Designing an antibody against ZapA

The target is the cell division protein ZapA from Cytophagia, in a sequence that may be one domain of it. The site combines a helical face with strands and nearby loops. The binder is an antibody Fv, numbered sequentially along each chain. All complexes are modeled and all binding outcomes predicted, not measured.

Target: MSQKLPCNIILGIQALALKVQPEEEFCVRKAAKLVNELVKYYEKKTNQTDPGTVMAMVALDLAMCGIKFDNELDEHLHQTQTKNSELLELINSFSN

Starting design: VH: QVQLLQSGAELVRPGSSVKISCKASGYDFDDYAMHWVKQRPGQGLEWIGQIKPYIGEAHYNGNFRDKATLTADKSSSTAYMHLSSLTSEDSAVYFCARMAYDEPYLDYWGQGTLVTVSA VL: DIQMTQSPASLSVSVGETVTITCRASENINEILIWYQQKQGKSPQLLVYAASYLADGVPSRFSGSGSGTQYSLKINSLQSEDFGSYYCQHYANGDITFGAGTKLEIK

Folding the sequences together gives this model.
């Protein structure tokens, strides 16, 4: 993978000019879609349209989701290690 | 397939107003901003503004803030542009155009609506 | 306010020739630059995005290039269907700005 691809996206009203590895492009675009769906959700839920405020709410939501997912993975890994025979199947689900 | 169908040509008098419609089909109208663009005869493209249909929020080029009002009706998947206090300078073709979901370009355009302001 | 200076304003050329149209931004626009083609009496159509990527169905004789403040659209071996007007565009913070356009005419 020797060359990056241009990947211009919009998050809320902000355009970003990204250069991404080809294998990352799908994930970046899927993430942009998720961010914009959350922007729409929080604008509607709070009746708030200030771009900075809405994006702060989206960032907090995604960070909380990441922390909760990480905690759940740690619990599954601990249970697996206790049984002493299971591979890191929990980590494999992390790539979902 | 995505289609944007605009209302027909308008012949109007100075000082009046006009409302142009843009009916969207083939996609989820709420998910995409709708932009409006002016083109006077023999001139280039001039951006008027955009609207987010699901919240009704519009954002305008400063030159059009007192001229154009953008609205959207989610139930009919139709965007509207109201032009007020018309003068001969408002005679133009007006396009609606959809912003791509995740990129900063207009991917589908309406056919244009000719507005002629004539005494 | 970012200004887009497009040149030339018009160009008279023959089928088979190679044409370059330029678009200069008043500041770095980080390749957030789009080209549209508008044939006479028609709506604009997306031609190039991200400065250099061809939209679906655009012939390979078209190419976009540039970075920073300087951008170009090149048309190799012009065809009769390529005549019309060309516009560059950028996007920032909810706003769209178009270049003034380049009219490409048959010589």

At the start, the heavy chain meets the target's helical face from R29 to E43 and reaches target I10 and T49. The light chain covers the target's strand region from P6 to K19.

1. The first mutant swaps light-chain E to M at position 31 and N to R at position 93. The glutamate forms a salt bridge with target K19 and a backbone hydrogen bond to N8; the asparagine grazes target I13 and Q14. Predicted affinity is on par with the starting design, which stays. The methionine keeps only the backbone bond, while the arginine packs on I13 and hydrogen-bonds to its backbone and to Q14. Gains may offset the lost bridge.

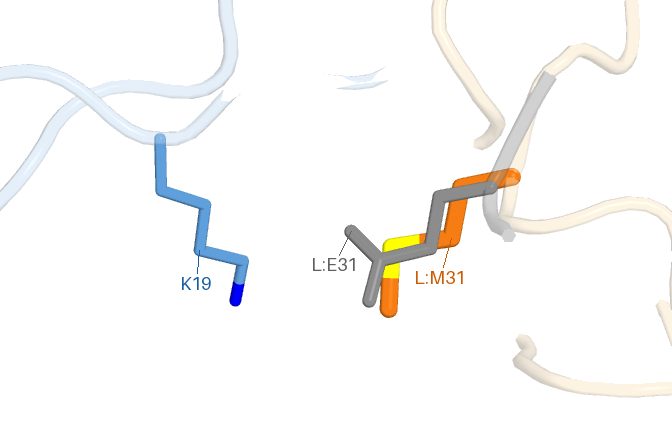
Light-chain E to M at position 31 near target K19, with the old side chain gray, the new one orange and target residues blue. Here and below, any dashes link polar atoms that lie close in one sampled model; the text counts only contacts that most of the models share.

2. Light-chain Y goes to P at position 91, and G to L at position 94. The tyrosine rests on target I10, I13 and A15 and hydrogen-bonds to the I13 backbone; the glycine brushes I13. With these swaps, the binder is expected to bind far worse. No reliable pose emerges. Adding proline and replacing glycine both restrict a backbone, so either could distort this loop.

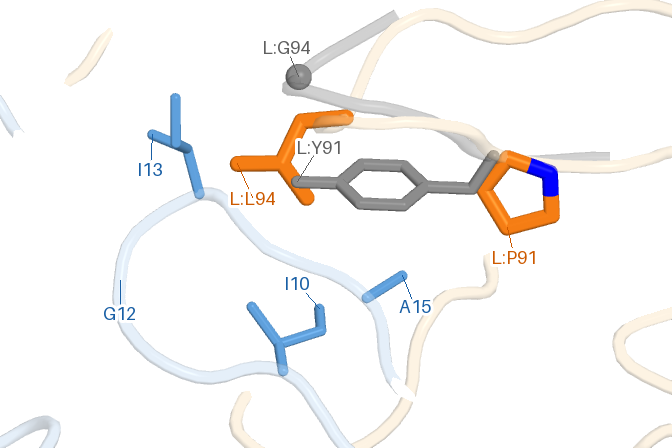
Light-chain Y to P at position 91 and G to L at position 94, with target I10, G12, I13 and A15.

3. Light-chain N becomes Q at position 30, where it lightly touches target A17. The prediction is no gain, no loss, so the starting design stays. The longer amide makes the same faint contact, suggesting that extra reach adds little here.

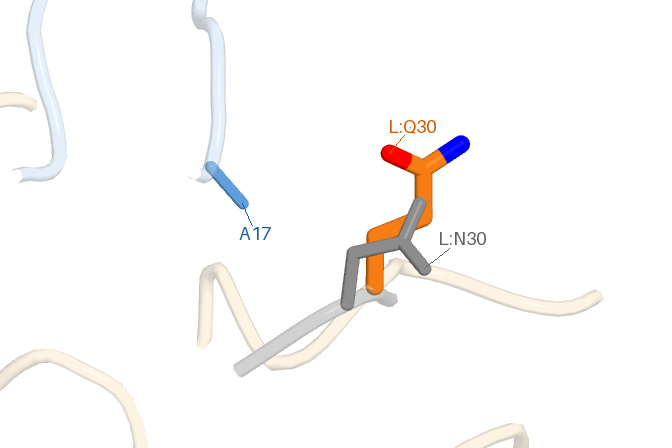
Light-chain N to Q at position 30, beside target A17.

4. Heavy-chain Y changes to R at position 101, where the ring lies against target K33 and N36. The modeled bond with the target is much weaker than in the best design so far. The complex has no dependable pose. Arginine probably replaces the ring's packing poorly, and its charge may be repelled by K33.

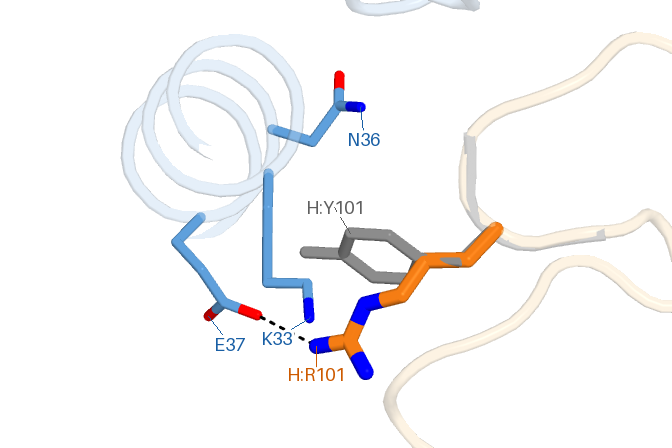
Heavy-chain Y to R at position 101, with target K33, N36 and E37.

5. This mutant swaps light-chain Y to M at position 53 and Y to V at position 91. The first ring covers target P6; the second covers I10, I13 and A15 and bonds to the I13 backbone. Computed affinity roughly matches the best design so far, and neither swap is kept. Methionine still packs on P6, but valine only skims A15. Light-chain I32 gains packing on target L16, and light-chain G94 a backbone bond with target I13, which may compensate.

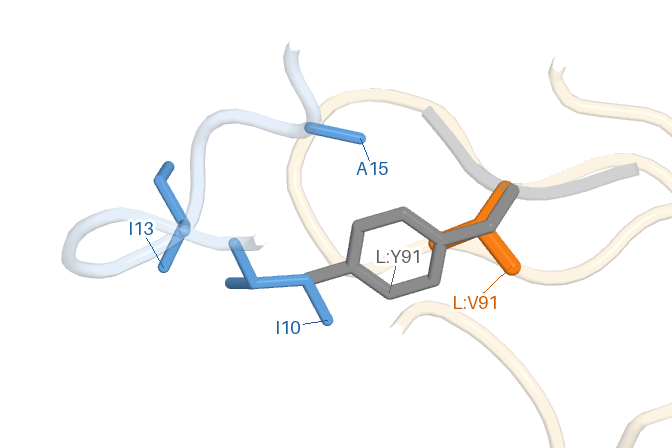
Light-chain Y to V at position 91, with target I10, I13 and A15.

6. Heavy-chain D goes to N at position 31, and E to Y at position 103. The acids form salt bridges with target K40 and R29, respectively. If both swaps are made, binding is predicted to be far worse. The model settles on no trustworthy pose. Lost charge pairing or the ring's bulk could be responsible.

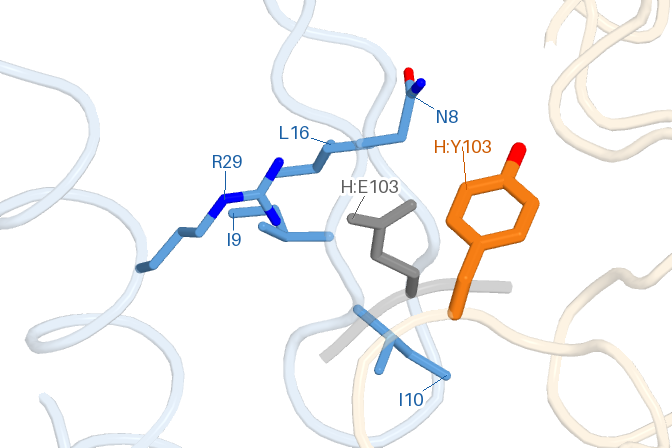
Heavy-chain E to Y at position 103, with target N8, I9, I10, L16 and R29.

7. Heavy-chain E becomes L at position 103, and light-chain N becomes M at position 93. The glutamate pairs with target R29; the asparagine grazes target I13 and Q14. This mutant is a keeper, predicted to bind far better. Leucine lightly touches target N8, I10 and R29, and methionine packs on I13 and Q14. Heavy-chain D30 and E57 gain hydrogen bonds to target K40 and T49, while heavy-chain Y101 loses its packing on target K33 and heavy-chain D31 nears the like-charged target E37. Nonpolar side chains plausibly suit the two isoleucines, though neither swap can be credited alone.

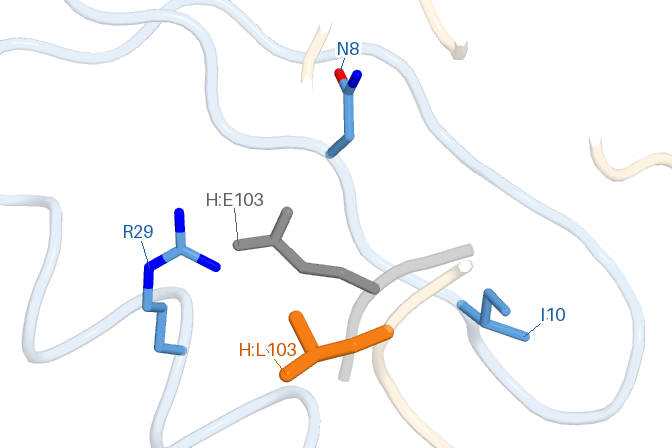
Heavy-chain E to L at position 103, with target N8, I10 and R29.

8. Heavy-chain D changes to H at position 30, whose backbone now hydrogen-bonds to target K40. The predicted bond is much weaker than in the best design so far. No convincing pose is found. A backbone contact alone does not explain this, but the acid may complement target lysines K40 and K44.

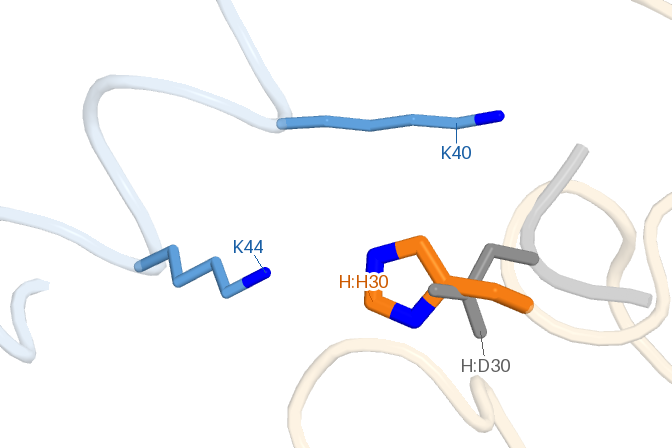
Heavy-chain D to H at position 30, near target K40 and K44.

9. Heavy-chain M goes to R at position 99, which has no consistent contact with the target. In silico, affinity improves over the best design so far, and the swap is carried forward. Arginine just reaches target I10, while heavy-chain Y101 loses a backbone hydrogen bond to target N36. These contacts do not explain the gain.

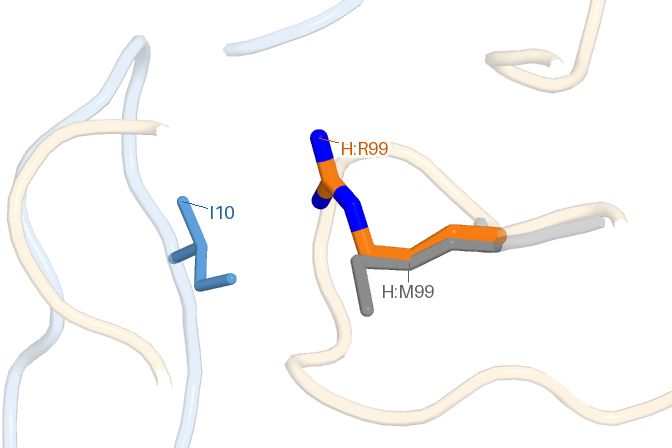
Heavy-chain M to R at position 99, near target I10.

10. This mutant swaps heavy-chain Y to T at position 54 and light-chain E to T at position 31. The tyrosine packs on target K40, E43 and K44 and hydrogen-bonds to E43; the glutamate engages target N8 and K19. So changed, the binder is expected to bind far worse. The pose shifts: heavy-chain T54 packs on target K44 and bonds to its backbone, and light-chain T31 brushes target Q14 and A15. Shortening both side chains may release two anchors at once.

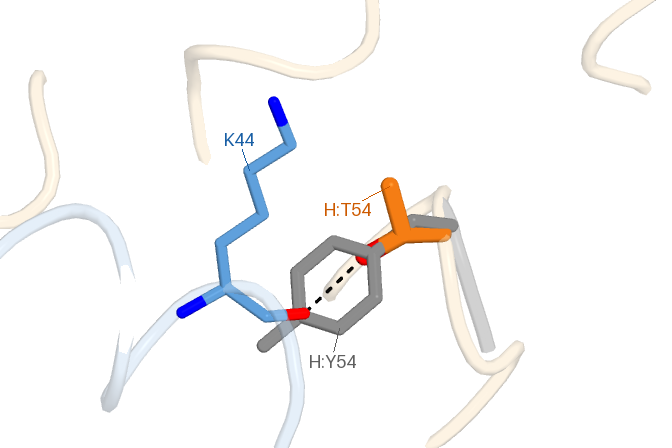
Heavy-chain Y to T at position 54 near target K44, with the old binder laid onto the new pose.

11. Heavy-chain Y becomes N at position 101, and light-chain G becomes F at position 94. The tyrosine rests on target N36; the glycine skims target I13. This mutant is dropped, with far worse predicted binding. Its pose is uncertain. Losing the ring, crowding the glycine's position or both may be the cause.

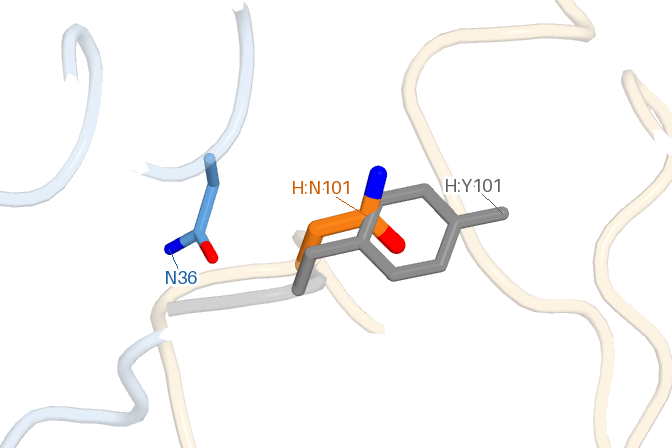
Heavy-chain Y to N at position 101, beside target N36.

12. Heavy-chain Y changes to S at position 101, and P to H at position 104. These pack on target N36 and I10, respectively. The computed bond is much weaker than in the best design so far. Serine still meets N36 and histidine packs on target N8 and I10, but light-chain Y91 loses its hydrogen bond to target I13. The ring and proline may shape the loop in ways their replacements cannot.

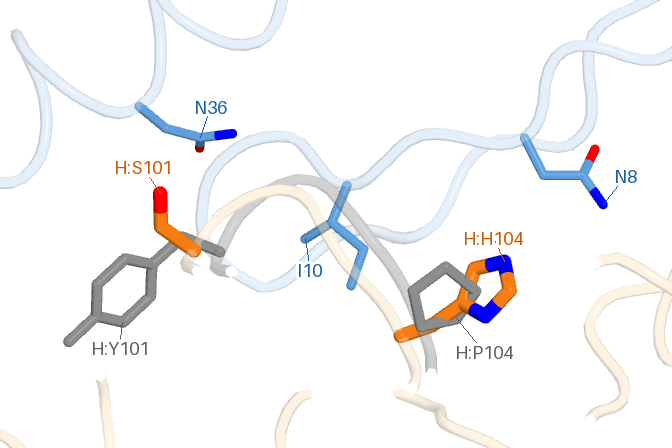
Heavy-chain P to H at position 104 and Y to S at position 101, with target N8, I10 and N36.

13. Heavy-chain I goes to R at position 55, and light-chain E to Y at position 31. The isoleucine lies against target E43; the glutamate engages target N8 and K19. Predicted affinity falls far below the best design so far. Arginine packs on target E43 and T49 and hydrogen-bonds to N47 and the E43 backbone. Tyrosine merely packs on K19, and heavy-chain D30 loses its bond to target K40. The new contacts apparently cannot repay these losses.

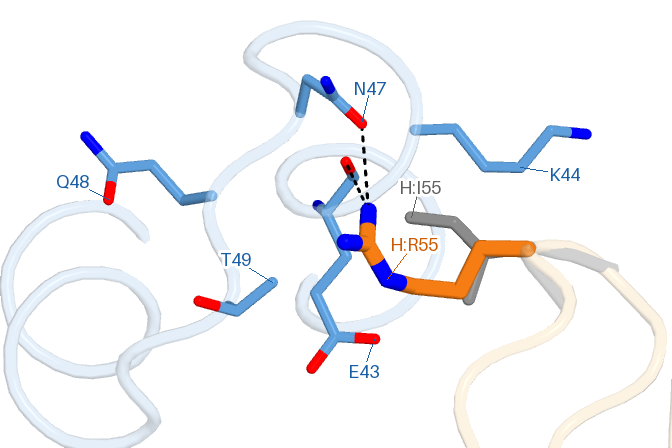
Heavy-chain I to R at position 55, with target E43, K44, N47, Q48 and T49.

14. This mutant swaps heavy-chain I to N at position 55 and Y to L at position 101, which pack on target E43 and N36, respectively. With both swaps, the binder is predicted to bind worse. Asparagine only grazes target E43 and T49, and leucine target I10, G12 and N36. Heavy-chain K52 also loses its salt bridge with E43. Looser packing probably contributes.

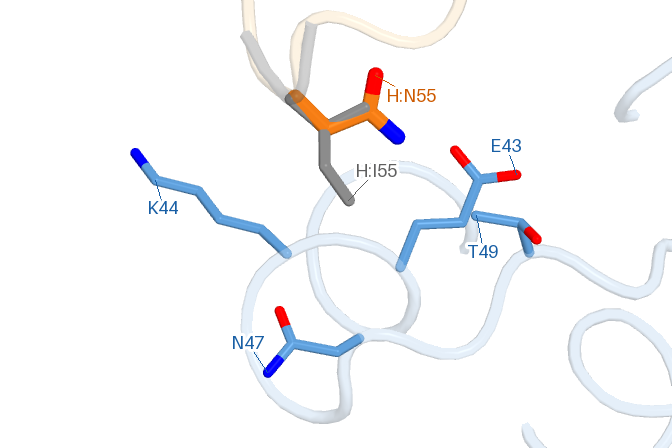
Heavy-chain I to N at position 55, with target E43, K44, N47 and T49.

15. Heavy-chain L becomes Y at position 103, and P becomes Y at position 104. The leucine brushes target N8, I10 and R29; the proline sits on I10. This mutant is dropped, as modeled binding is far worse. No credible pose results. Two large rings may overcrowd the space beside the target strand.

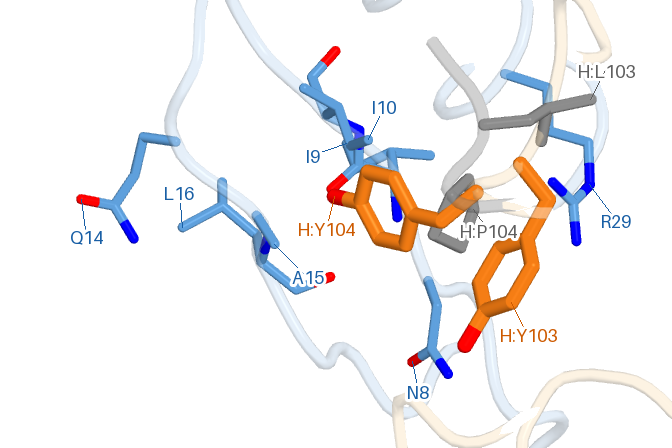
Heavy-chain P to Y at position 104 and L to Y at position 103, laid onto the earlier design's pose, with target N8, I9, I10, Q14, A15, L16 and R29.

16. Light-chain N changes to D at position 30, and Y to I at position 53. The asparagine skims target A17; the tyrosine covers target P6. The predicted bond is stronger than in the best design so far, and both swaps are kept. Aspartate lightly touches target N8 and A17, and isoleucine packs on P6. A compact nonpolar group may suit the proline, or the acid may favor target K19 at a distance; the contacts do not decide.

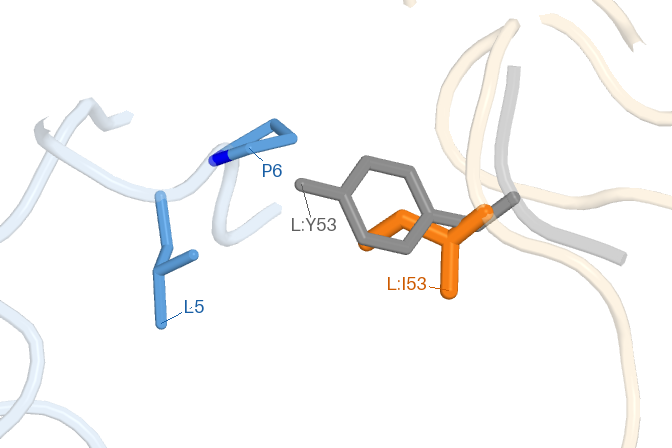
Light-chain Y to I at position 53, with target L5 and P6.

The best design overall carries heavy-chain R99 and L103 and light-chain D30, I53 and M93. It is predicted to bind far better than the start, with a confidently modeled interface.

Final design: VH: QVQLLQSGAELVRPGSSVKISCKASGYDFDDYAMHWVKQRPGQGLEWIGQIKPYIGEAHYNGNFRDKATLTADKSSSTAYMHLSSLTSEDSAVYFCARRAYDLPYLDYWGQGTLVTVSA VL: DIQMTQSPASLSVSVGETVTITCRASENIDEILIWYQQKQGKSPQLLVYAASILADGVPSRFSGSGSGTQYSLKINSLQSEDFGSYYCQHYAMGDITFGAGTKLEIK

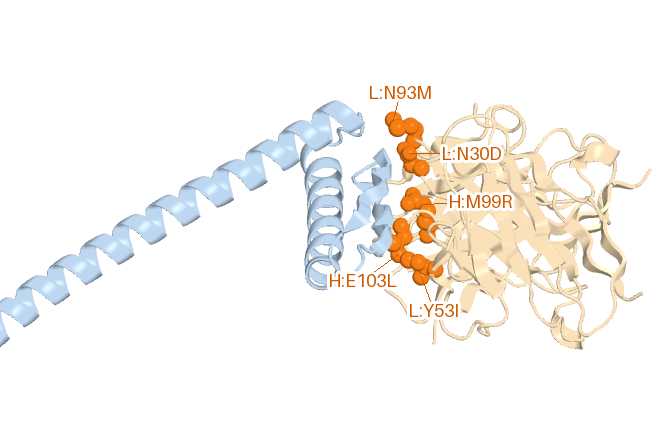
The final complex, with the target pale blue, the binder pale orange and side chains that differ from the start as orange spheres.

On the target's helical face, the predictions favor tyrosines at heavy-chain 101 and 54, against target N36 and the K40, E43 and K44 patch, with heavy-chain I55 alongside. They favor acids at heavy-chain 30 and 31 near target K40, and heavy-chain K52 opposite target E43.

Along the strands, they favor mostly nonpolar cover: heavy-chain L103 and P104 near target I10, light-chain Y91 and M93 around target I13, and light-chain I53 on target P6. Heavy-chain D102 bonds to the I10 backbone and pairs with target K33, while light-chain E31 pairs with target K19. Heavy-chain R99 is favored for unclear reasons, and the salt bridge to target R29 appears dispensable.

The predictions discourage replacing heavy-chain Y101 or D30. Less certainly, since these swaps come in pairs, they argue against rings at heavy-chain 103 and 104, proline at light-chain 91 and bulk in place of light-chain G94.